# Changing a nanobody against a Flavobacterium DUF4878 protein

The target was a DUF4878 domain-containing protein from Flavobacterium.

Target sequence: MKQLKLAALALVLSLSLSSCSGNGPEDTAKKFIEYTNQGKFSKAKELSTDKTAAMLGMAEGFAQGKMEEMKEKNKDVKVEITSSEVNEDKATVKFKLTGGENTSGSENQLNLVKVDGEWKVDMNKEGAR

Starting nanobody, numbered sequentially: DVQLVESGGGLVQPGGSLRLSCAASGRTFSTRPMGWFRQAPGKEREFVVAIDWDGETHDAVSLEGRFTISRDNAKNTVYLQINSLRPEDTAVYYCASLDYDFDTDPNFAKLRVYWGQGTLVTVSS

Computed backbone of the complex, before any changes:
């Protein structure tokens, strides 16, 4: 009797679990913050619900003409995920911004919803109609 | 809280002009960026034009200057002037107020938008 079957099964299961971790709400939130800080609004919109993507169009308009200043202010900013909470198709990701001139290290929060199996940033929940 | 009420929509002919109004109520209107968005049937809501508290404006490049925003802080009102109307401009137009300060907080984690109910503009050919 060979014990290889049990070891191979355990290895495959372990590898499968590890390979599924890359698209969680924490990863999405971190990328969103990084893209907006870099002025990459097209990329940030891809990580967003439709209403949040529309709102980013307005933010992009205000960043027009200030893009190089915004990139300079954010070049040393680091995103530290401090916690997250997932409840079915909703998530809340808490984080800190450090390293930039105006970062306080205060804890901030970003809300996400799962849409068609993908986590999307949803910033319109508060004050939305 | 901010409440926004759009008006001035209606049926217009191609080549015509229309002026929309957005009356704001609630907290300090004059210190908030204001914007106009639109949503055509079956399409995503898209940015049209915005105005900062000091009167600086920013428009969507694809609209090539046919849309002009202005504000009257004494009346807590923003306006959208739409010129050279085309059938593809048919949409529900939304006023929006942005609660965000790019100069003091360069991240978007606390960005909030307050939307109006919308006003329908129909351009018939």
């Amino acid at each position: 009797m060979k014990q290889l079957k049990l070891a191979a099964l355990a290895l495959v299961l372990s590898l499968s679990l590890s390979s599924c971790s890359g698209n969680g709400p924490e990863d999405t939130a971190k990328k969103f913050i990084e893209y907006t800080n870099q002025g990459k609004f097209s990329k940030a919109k891809e990580l967003s619900t439709d209403k949040t993507a529309a709102m980013l169009g307005m933010a992009e308009g205000f960043a027009q003409g200030k893009m190089e200043e915004m990139k300079e202010k954010n070049k040393d900013v680091k995103v530290e995920i401090t916690s997250s909470e997932v409840n079915e198709d909703k998530a809340t990701v808490k984080f800190k911004l450090t390293g930039g001139e105006n970062t306080s290290g205060s804890e901030n929060q970003l809300n996400l919803v799962k849409v068609d199996g993908e986590w999307k940033v949803d910033m319109n929940k508060e004050g939305a109609r | 809280d901010v409440q926004l009420v759009e008006s001035g929509g209606g049926l217009v002919q191609p080549g015509g002009s229309l002026r929309l109004s957005c009356a704001a109520s609630g907290r300090t209107f004059s210190t908030r960026p204001m914007g106009w968005f639109r949503q055509a049937p079956g399409k995503e809501r898209e940015f049209v034009v915005a105005i900062d508290w000091d009167g600086e404006t920013h428009d969507a490049v694809s609209l090539e200057g046919r849309f002009t925003i202005s504000r009257d802080n004494a009346k807590n009102t923003v306006y959208l002037q739409i010129n050279s109307l085309r059938p593809e401009d048919t949409a529900v137009y939304y006023c929006a107020s942005l609660d965000y300060d790019f100069d003091t907080d360069p991240n978007f984690a606390k960005l909030r938008v307050y939307w109006g109910q919308g006003t329908l503009v129909t351009v018939s050919s």

All structures and binding effects described here were computed, and none was measured.

## 1. L111->V

Changing L111->V in the binder's third binding loop, CDR3, lowered predicted affinity, so the starting design remained the parent sequence. Leucine had rested against target M55 and M123. The mutant could not be placed reliably on the target, but valine is one carbon shorter and may have lacked the reach for this hydrophobic surface.

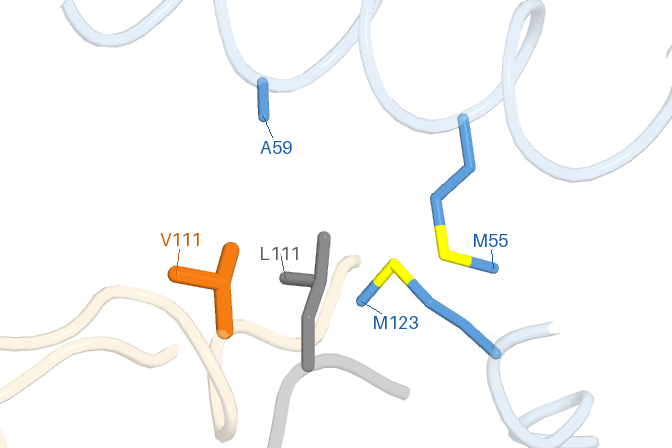
L111->V with the old side chain in gray, the new one in orange, and target M55, A59 and M123 in blue. Throughout, dashed lines are the polar contacts of just the one model drawn; some don't hold up in repeat predictions, and the text doesn't count them.

## 2. L98->Y/A109->G/L111->W

Predicted affinity was lower with L98->Y/A109->G/L111->W, and the changes were dropped. In the parent sequence, L98 touched target M58 and F62, A109 touched target F95, and L111 touched target M55 and M123. No dependable model of the mutant complex emerged. The aromatic rings may have crowded the interface, or glycine may have loosened the loop.

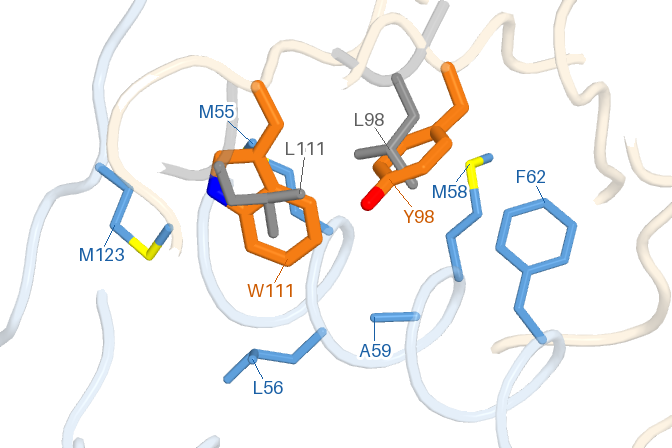
L111->W and L98->Y with target M55, M58, F62 and M123.

## 3. F108->P

The single change F108->P gave much higher predicted affinity and entered the parent sequence. Phenylalanine had contacted target T36, F41 and A59, whereas proline settled against F32, I33 and T36 on a target helix. Nearby, binder P106 gained a backbone hydrogen bond to target N37 and contact with target L97, while binder N107 reached target F95. Binder L111 lost target M123.

Proline is compact and restricts the backbone, so it probably helped this stretch of CDR3 adopt a shape that fitted the target.

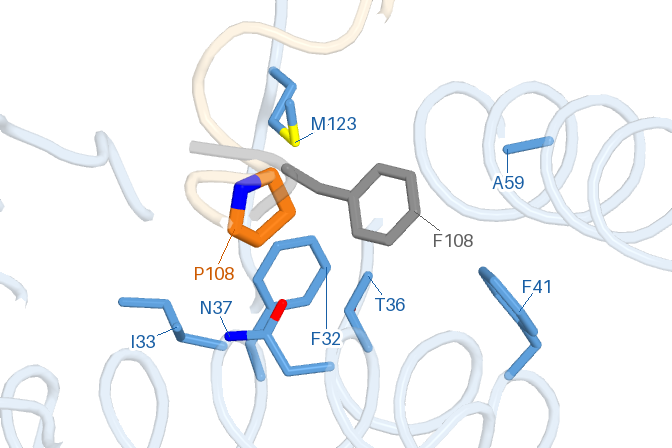
F108->P with target F32, I33, T36, N37, F41 and A59.

## 4. S97->E/L98->F/Y114->R

The S97->E/L98->F/Y114->R mutant had lower predicted affinity and was set aside. Binder F98 added target M58 and A59 to leucine's contact with F62. However, E97 found no stable partner where serine had grazed target M58, and R114, replacing an unengaged tyrosine, put a positive charge near target R129. Binder D103 also lost its backbone hydrogen bond to target K73. These costs may have outweighed the extra packing.

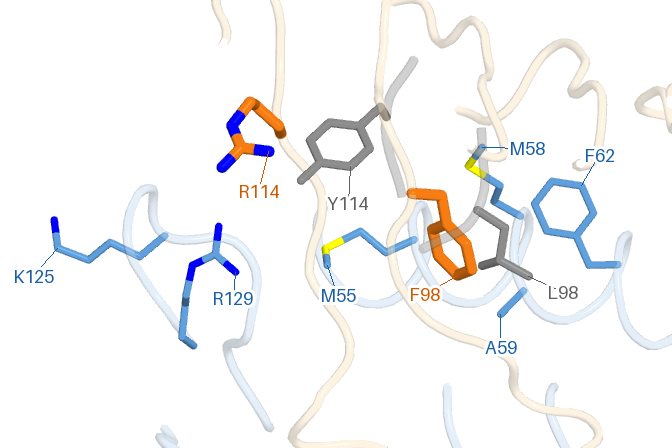
L98->F and Y114->R with target M58, A59, F62 and R129.

## 5. D52->Y/S97->Q/V113->L

Predicted affinity was higher with D52->Y/S97->Q/V113->L, and all three changes were carried forward. In CDR2, Y52 traded aspartate's salt bridge to target K66 for packing against target F62, G65 and K66, plus hydrogen bonds to the backbone of the first two. Binder D54 and E56 took over the pairing with that lysine.

Binder L113 kept valine's contacts with target M55 and M58 and extended to F62, which binder Q97 only brushed. Fuller coverage of this aromatic ring plausibly helped, though no change was tested alone.

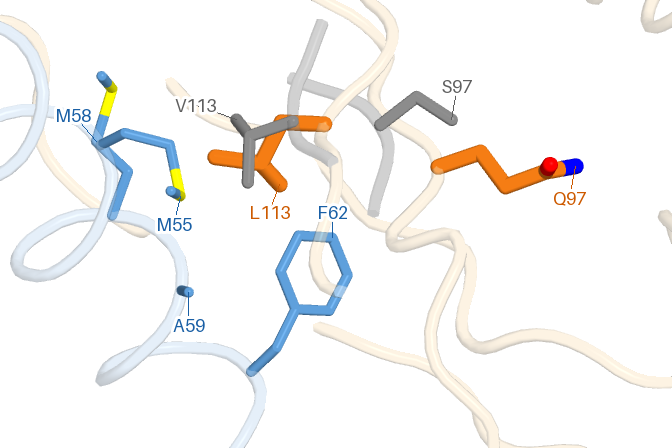
V113->L and S97->Q with target M55, M58, A59 and F62.

## 6. D54->N/H58->R/P108->F

Together, D54->N/H58->R/P108->F made predicted affinity much lower, and the parent sequence stood. Neutral N54 lost the salt bridge to target K66. Binder H58 had lain against target Q64 and G65, while R58 paired with target E60 but approached the like charge of target K45.

Binder F108 touched target T36 and F41, giving up proline's contacts with I33 and N37, and the nanobody shifted. Given mutant 3, removing the proline probably contributed to the loss.

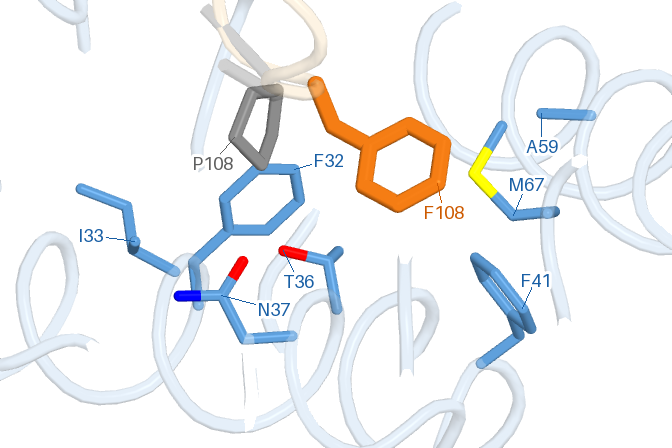
P108->F with target F32, I33, T36, N37 and F41.

## 7. Y52->F/P108->S/L111->V

For Y52->F/P108->S/L111->V, predicted affinity was far lower, and nothing was kept. The complex was too uncertain to reveal new contacts. Phenylalanine lacked the hydroxyl that likely bonded to the backbone of target F62 and G65. Serine removed the rigid ring beside target I33, T36 and N37, and valine shortened the side chain facing target M55 and A59. Any of these could have hurt.

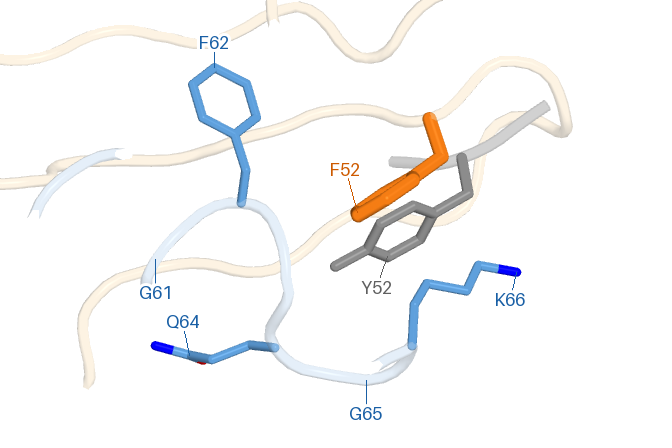
Y52->F with target F62, G65 and K66.

## 8. A109->S

A109->S left predicted affinity essentially unchanged, and the parent sequence kept alanine. Both side chains sat against F95 and L110 on the target's strands. The site apparently had room for a small hydroxyl group but offered it no clear benefit.

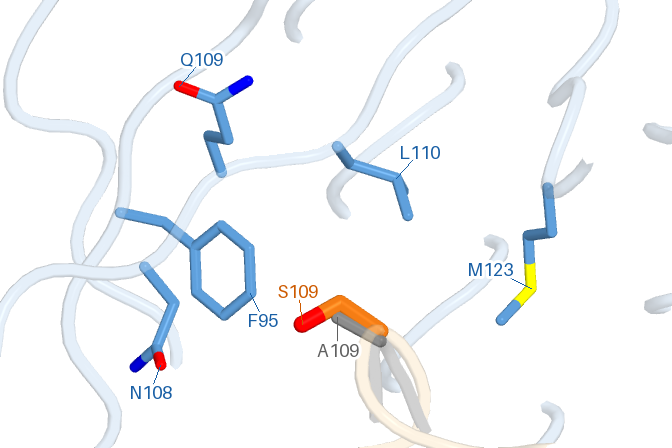
A109->S with target F95, N108 and L110.

## 9. H58->N/Q97->S/A109->S

Combining H58->N/Q97->S/A109->S lowered predicted affinity, so the mutant was discarded. Binder N58 kept histidine's contact with target G65 and bonded to the backbone of G61, but lost Q64. Binder S97 gave up a faint touch on target F62, and S109 held target L110 without F95, although binder P108 regained target F32. Since A109->S alone was neutral, the other changes, or the combination, were the likelier cause.

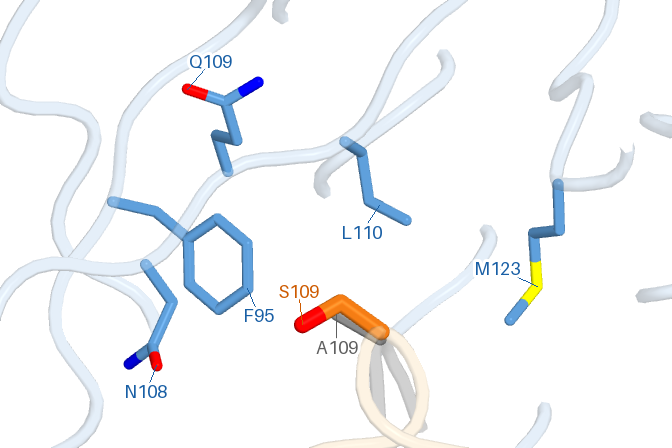
A109->S with target F95, Q109, L110 and M123.

## 10. Y52->D/K110->R/R112->K

Predicted affinity was much higher for Y52->D/K110->R/R112->K, which became the parent sequence. The restored D52 formed a salt bridge with target K66, replacing those from binder D54 and E56. Binder H58 gained a hydrogen bond to the backbone of target G61 and contact with F62, and binder F102 reached target F41. A salt bridge between binder D103 and target K73 disappeared.

Binder R110 and K112 only skimmed target N108 and K125, much like their predecessors. The contacts did not clearly explain so large a gain, but the tyrosine from mutant 5 was evidently dispensable.

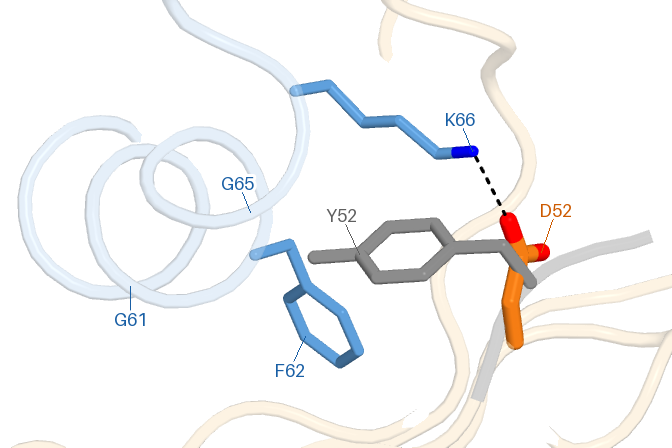
Y52->D with target G61, F62, G65 and K66.

## 11. K112->Q

On its own, K112->Q sent predicted affinity much lower, so lysine stayed. It had made only glancing contact with target K125, and glutamine made no lasting contact. Elsewhere, binder H58 lost target Q64. These small differences did not account for the drop. The positive charge may have mattered indirectly, perhaps by supporting the shape of the aspartate-rich CDR3.

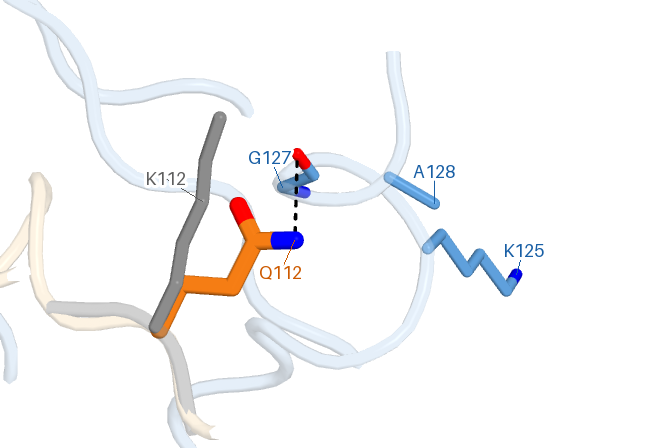
K112->Q with target K125, G127 and A128.

## 12. T104->F/P106->A/L111->F

The T104->F/P106->A/L111->F mutant showed far lower predicted affinity and was not retained. Backbone hydrogen bonds from binder positions 104 and 106 to target N102 and N37 survived, but alanine lost proline's packing against target V77, L97, N102 and T103.

Binder F111 added target T36 and L56 to leucine's contacts, yet the nanobody moved, separating binder F102 from target F41 and binder P108 from target F32. Lost proline packing and added bulk were both plausible causes.

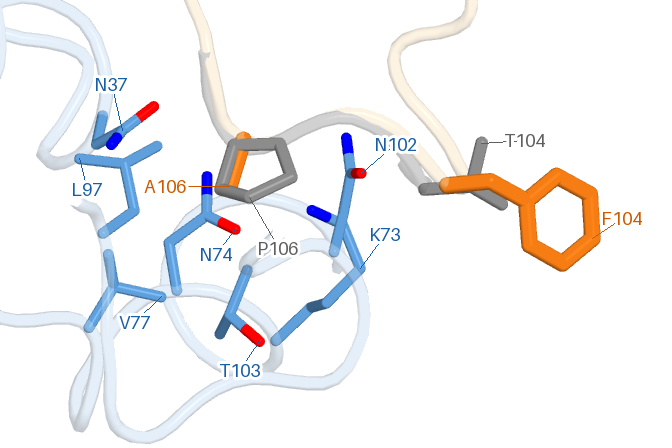
P106->A and T104->F with target N37, V77, L97, N102 and T103.

## 13. G35->D/H58->N/Y114->H

With G35->D/H58->N/Y114->H, predicted affinity was much lower, leaving the parent sequence in place. Binder G35 had lain at the edge of target F62, and aspartate brought a charge against hydrophobic target M58, probably a poor match. Binder N58 lost all of histidine's contacts, including hydrogen bonds to the backbone of target G61 and G65, while H114 lost a marginal contact with target G127.

The nanobody also shifted, and its framework residues F37, R45 and F47 lost target F62, M58 and G61, respectively.

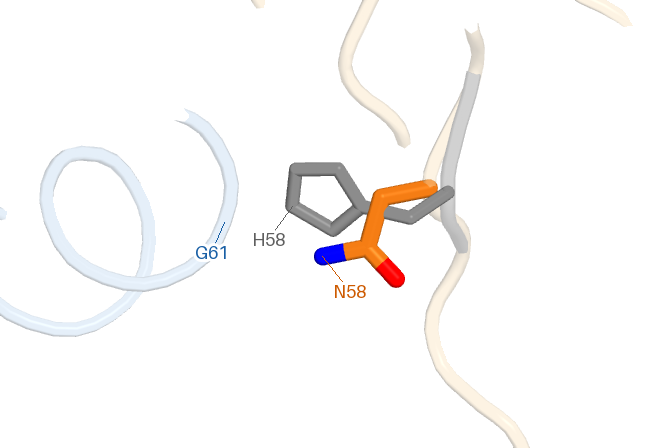
H58->N with target G61, the old binder overlaid on the new pose.

## 14. R110->L

R110->L produced much lower predicted affinity, and arginine was retained. Leucine packed against target F95 and N108, where arginine had hardly touched N108. But the nanobody repositioned, losing the same framework contacts as in mutant 13 while forming others with target M58 and F62. A better local fit may therefore have come at the expense of the overall arrangement, or the lost charge may have altered the loop.

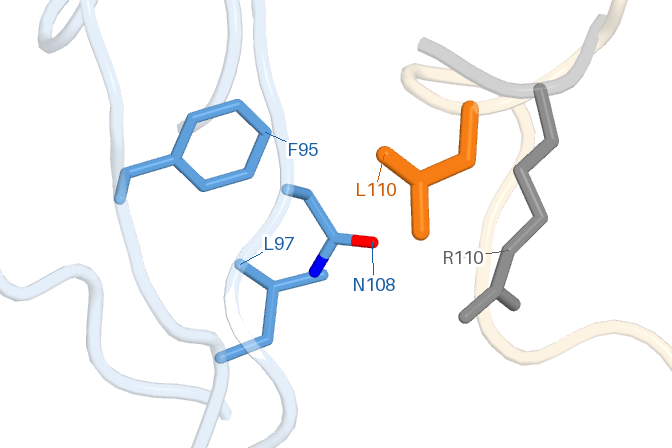
R110->L with target F95, L97 and N108.

## 15. A96->K/F102->E/Y114->T

Predicted affinity came out far lower for A96->K/F102->E/Y114->T, and the changes were dropped. Binder A96 had touched target F62, F102 had nestled among target F41, A59, F62, A63 and M70, and Y114 had just reached target G127. The mutant had no trustworthy binding geometry. Placing two charges at hydrophobic sites was a likely cause, since burying a charge strips away its favorable contacts with water.

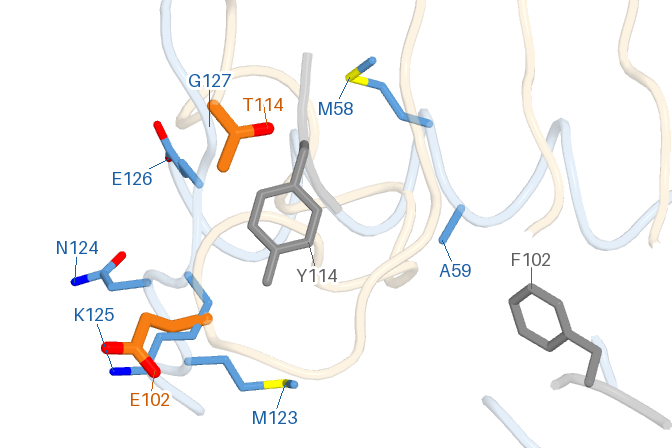
F102->E and Y114->T overlaid on the parent's pose, with target M58, A59, M123 and G127.

## 16. M34->N/G35->T/A109->W

M34->N/G35->T/A109->W gave much lower predicted affinity and was not adopted. Binder M34 and G35 had bordered target F62, and A109 had fitted against target F95 and L110. New contacts could not be assigned reliably. Tryptophan may have overfilled a site that accepted alanine and serine, while the CDR1 changes may have disturbed the nanobody's own packing.

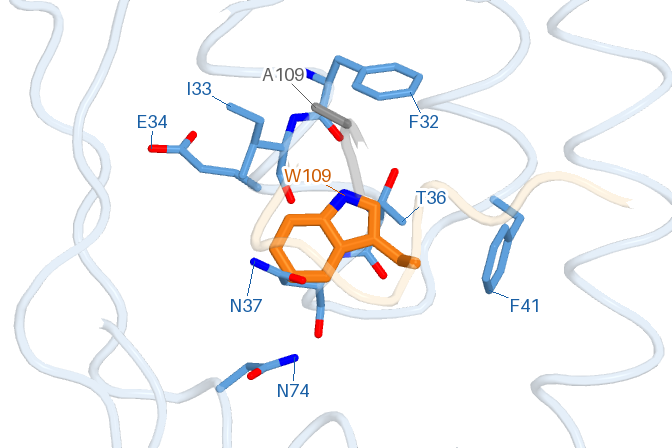
A109->W overlaid on the parent's pose, with target F32, I33, T36, N37 and F41.

## The resulting design

The best design was mutant 10, with a confidently modelled interface and much higher predicted affinity than the start. It carried S97->Q/F108->P/K110->R/R112->K/V113->L, all in CDR3.

Final sequence: DVQLVESGGGLVQPGGSLRLSCAASGRTFSTRPMGWFRQAPGKEREFVVAIDWDGETHDAVSLEGRFTISRDNAKNTVYLQINSLRPEDTAVYYCAQLDYDFDTDPNPARLKLYWGQGTLVTVSS

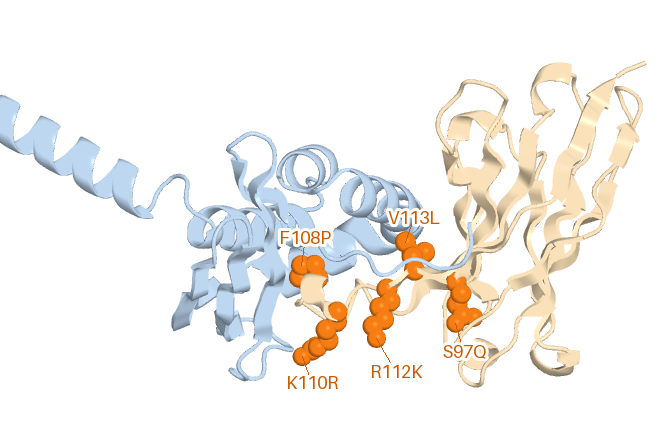
The whole final complex, with the target in pale blue, the binder in pale orange and side chains differing from the start as orange spheres.

## What this target wants from a binder

The predictions favored hydrophobic coverage of the target's helical M55, M58, A59 and F62. Binder F37, L98, F102, L111 and L113 supplied much of it, with the small P33, A50 and A96 also surrounding target F62. At the polar edge, the best design paired acidic D52 and D103 with target K66 and used H58 to bond to the backbone of target G61 and G65.

The clearest single gain came from a compact, rigid proline at binder position 108, against target F32, I33 and T36. Beside it, binder P106 provided both packing and a backbone hydrogen bond to target N37, and position 109 suited alanine or serine. Positive side chains were favored at binder positions 110 and 112 despite their scant contact, since a neutral replacement at either sharply lowered predicted affinity.

The predictions argued against shortening binder L111. Less conclusively, because the changes came in groups, they disfavored aromatic bulk at binder positions 98, 109 and 111, charges at 35, 96 and 102, replacement of H58, and a positive charge near target R129. Extra local contacts were a poor guide whenever the nanobody shifted on the target.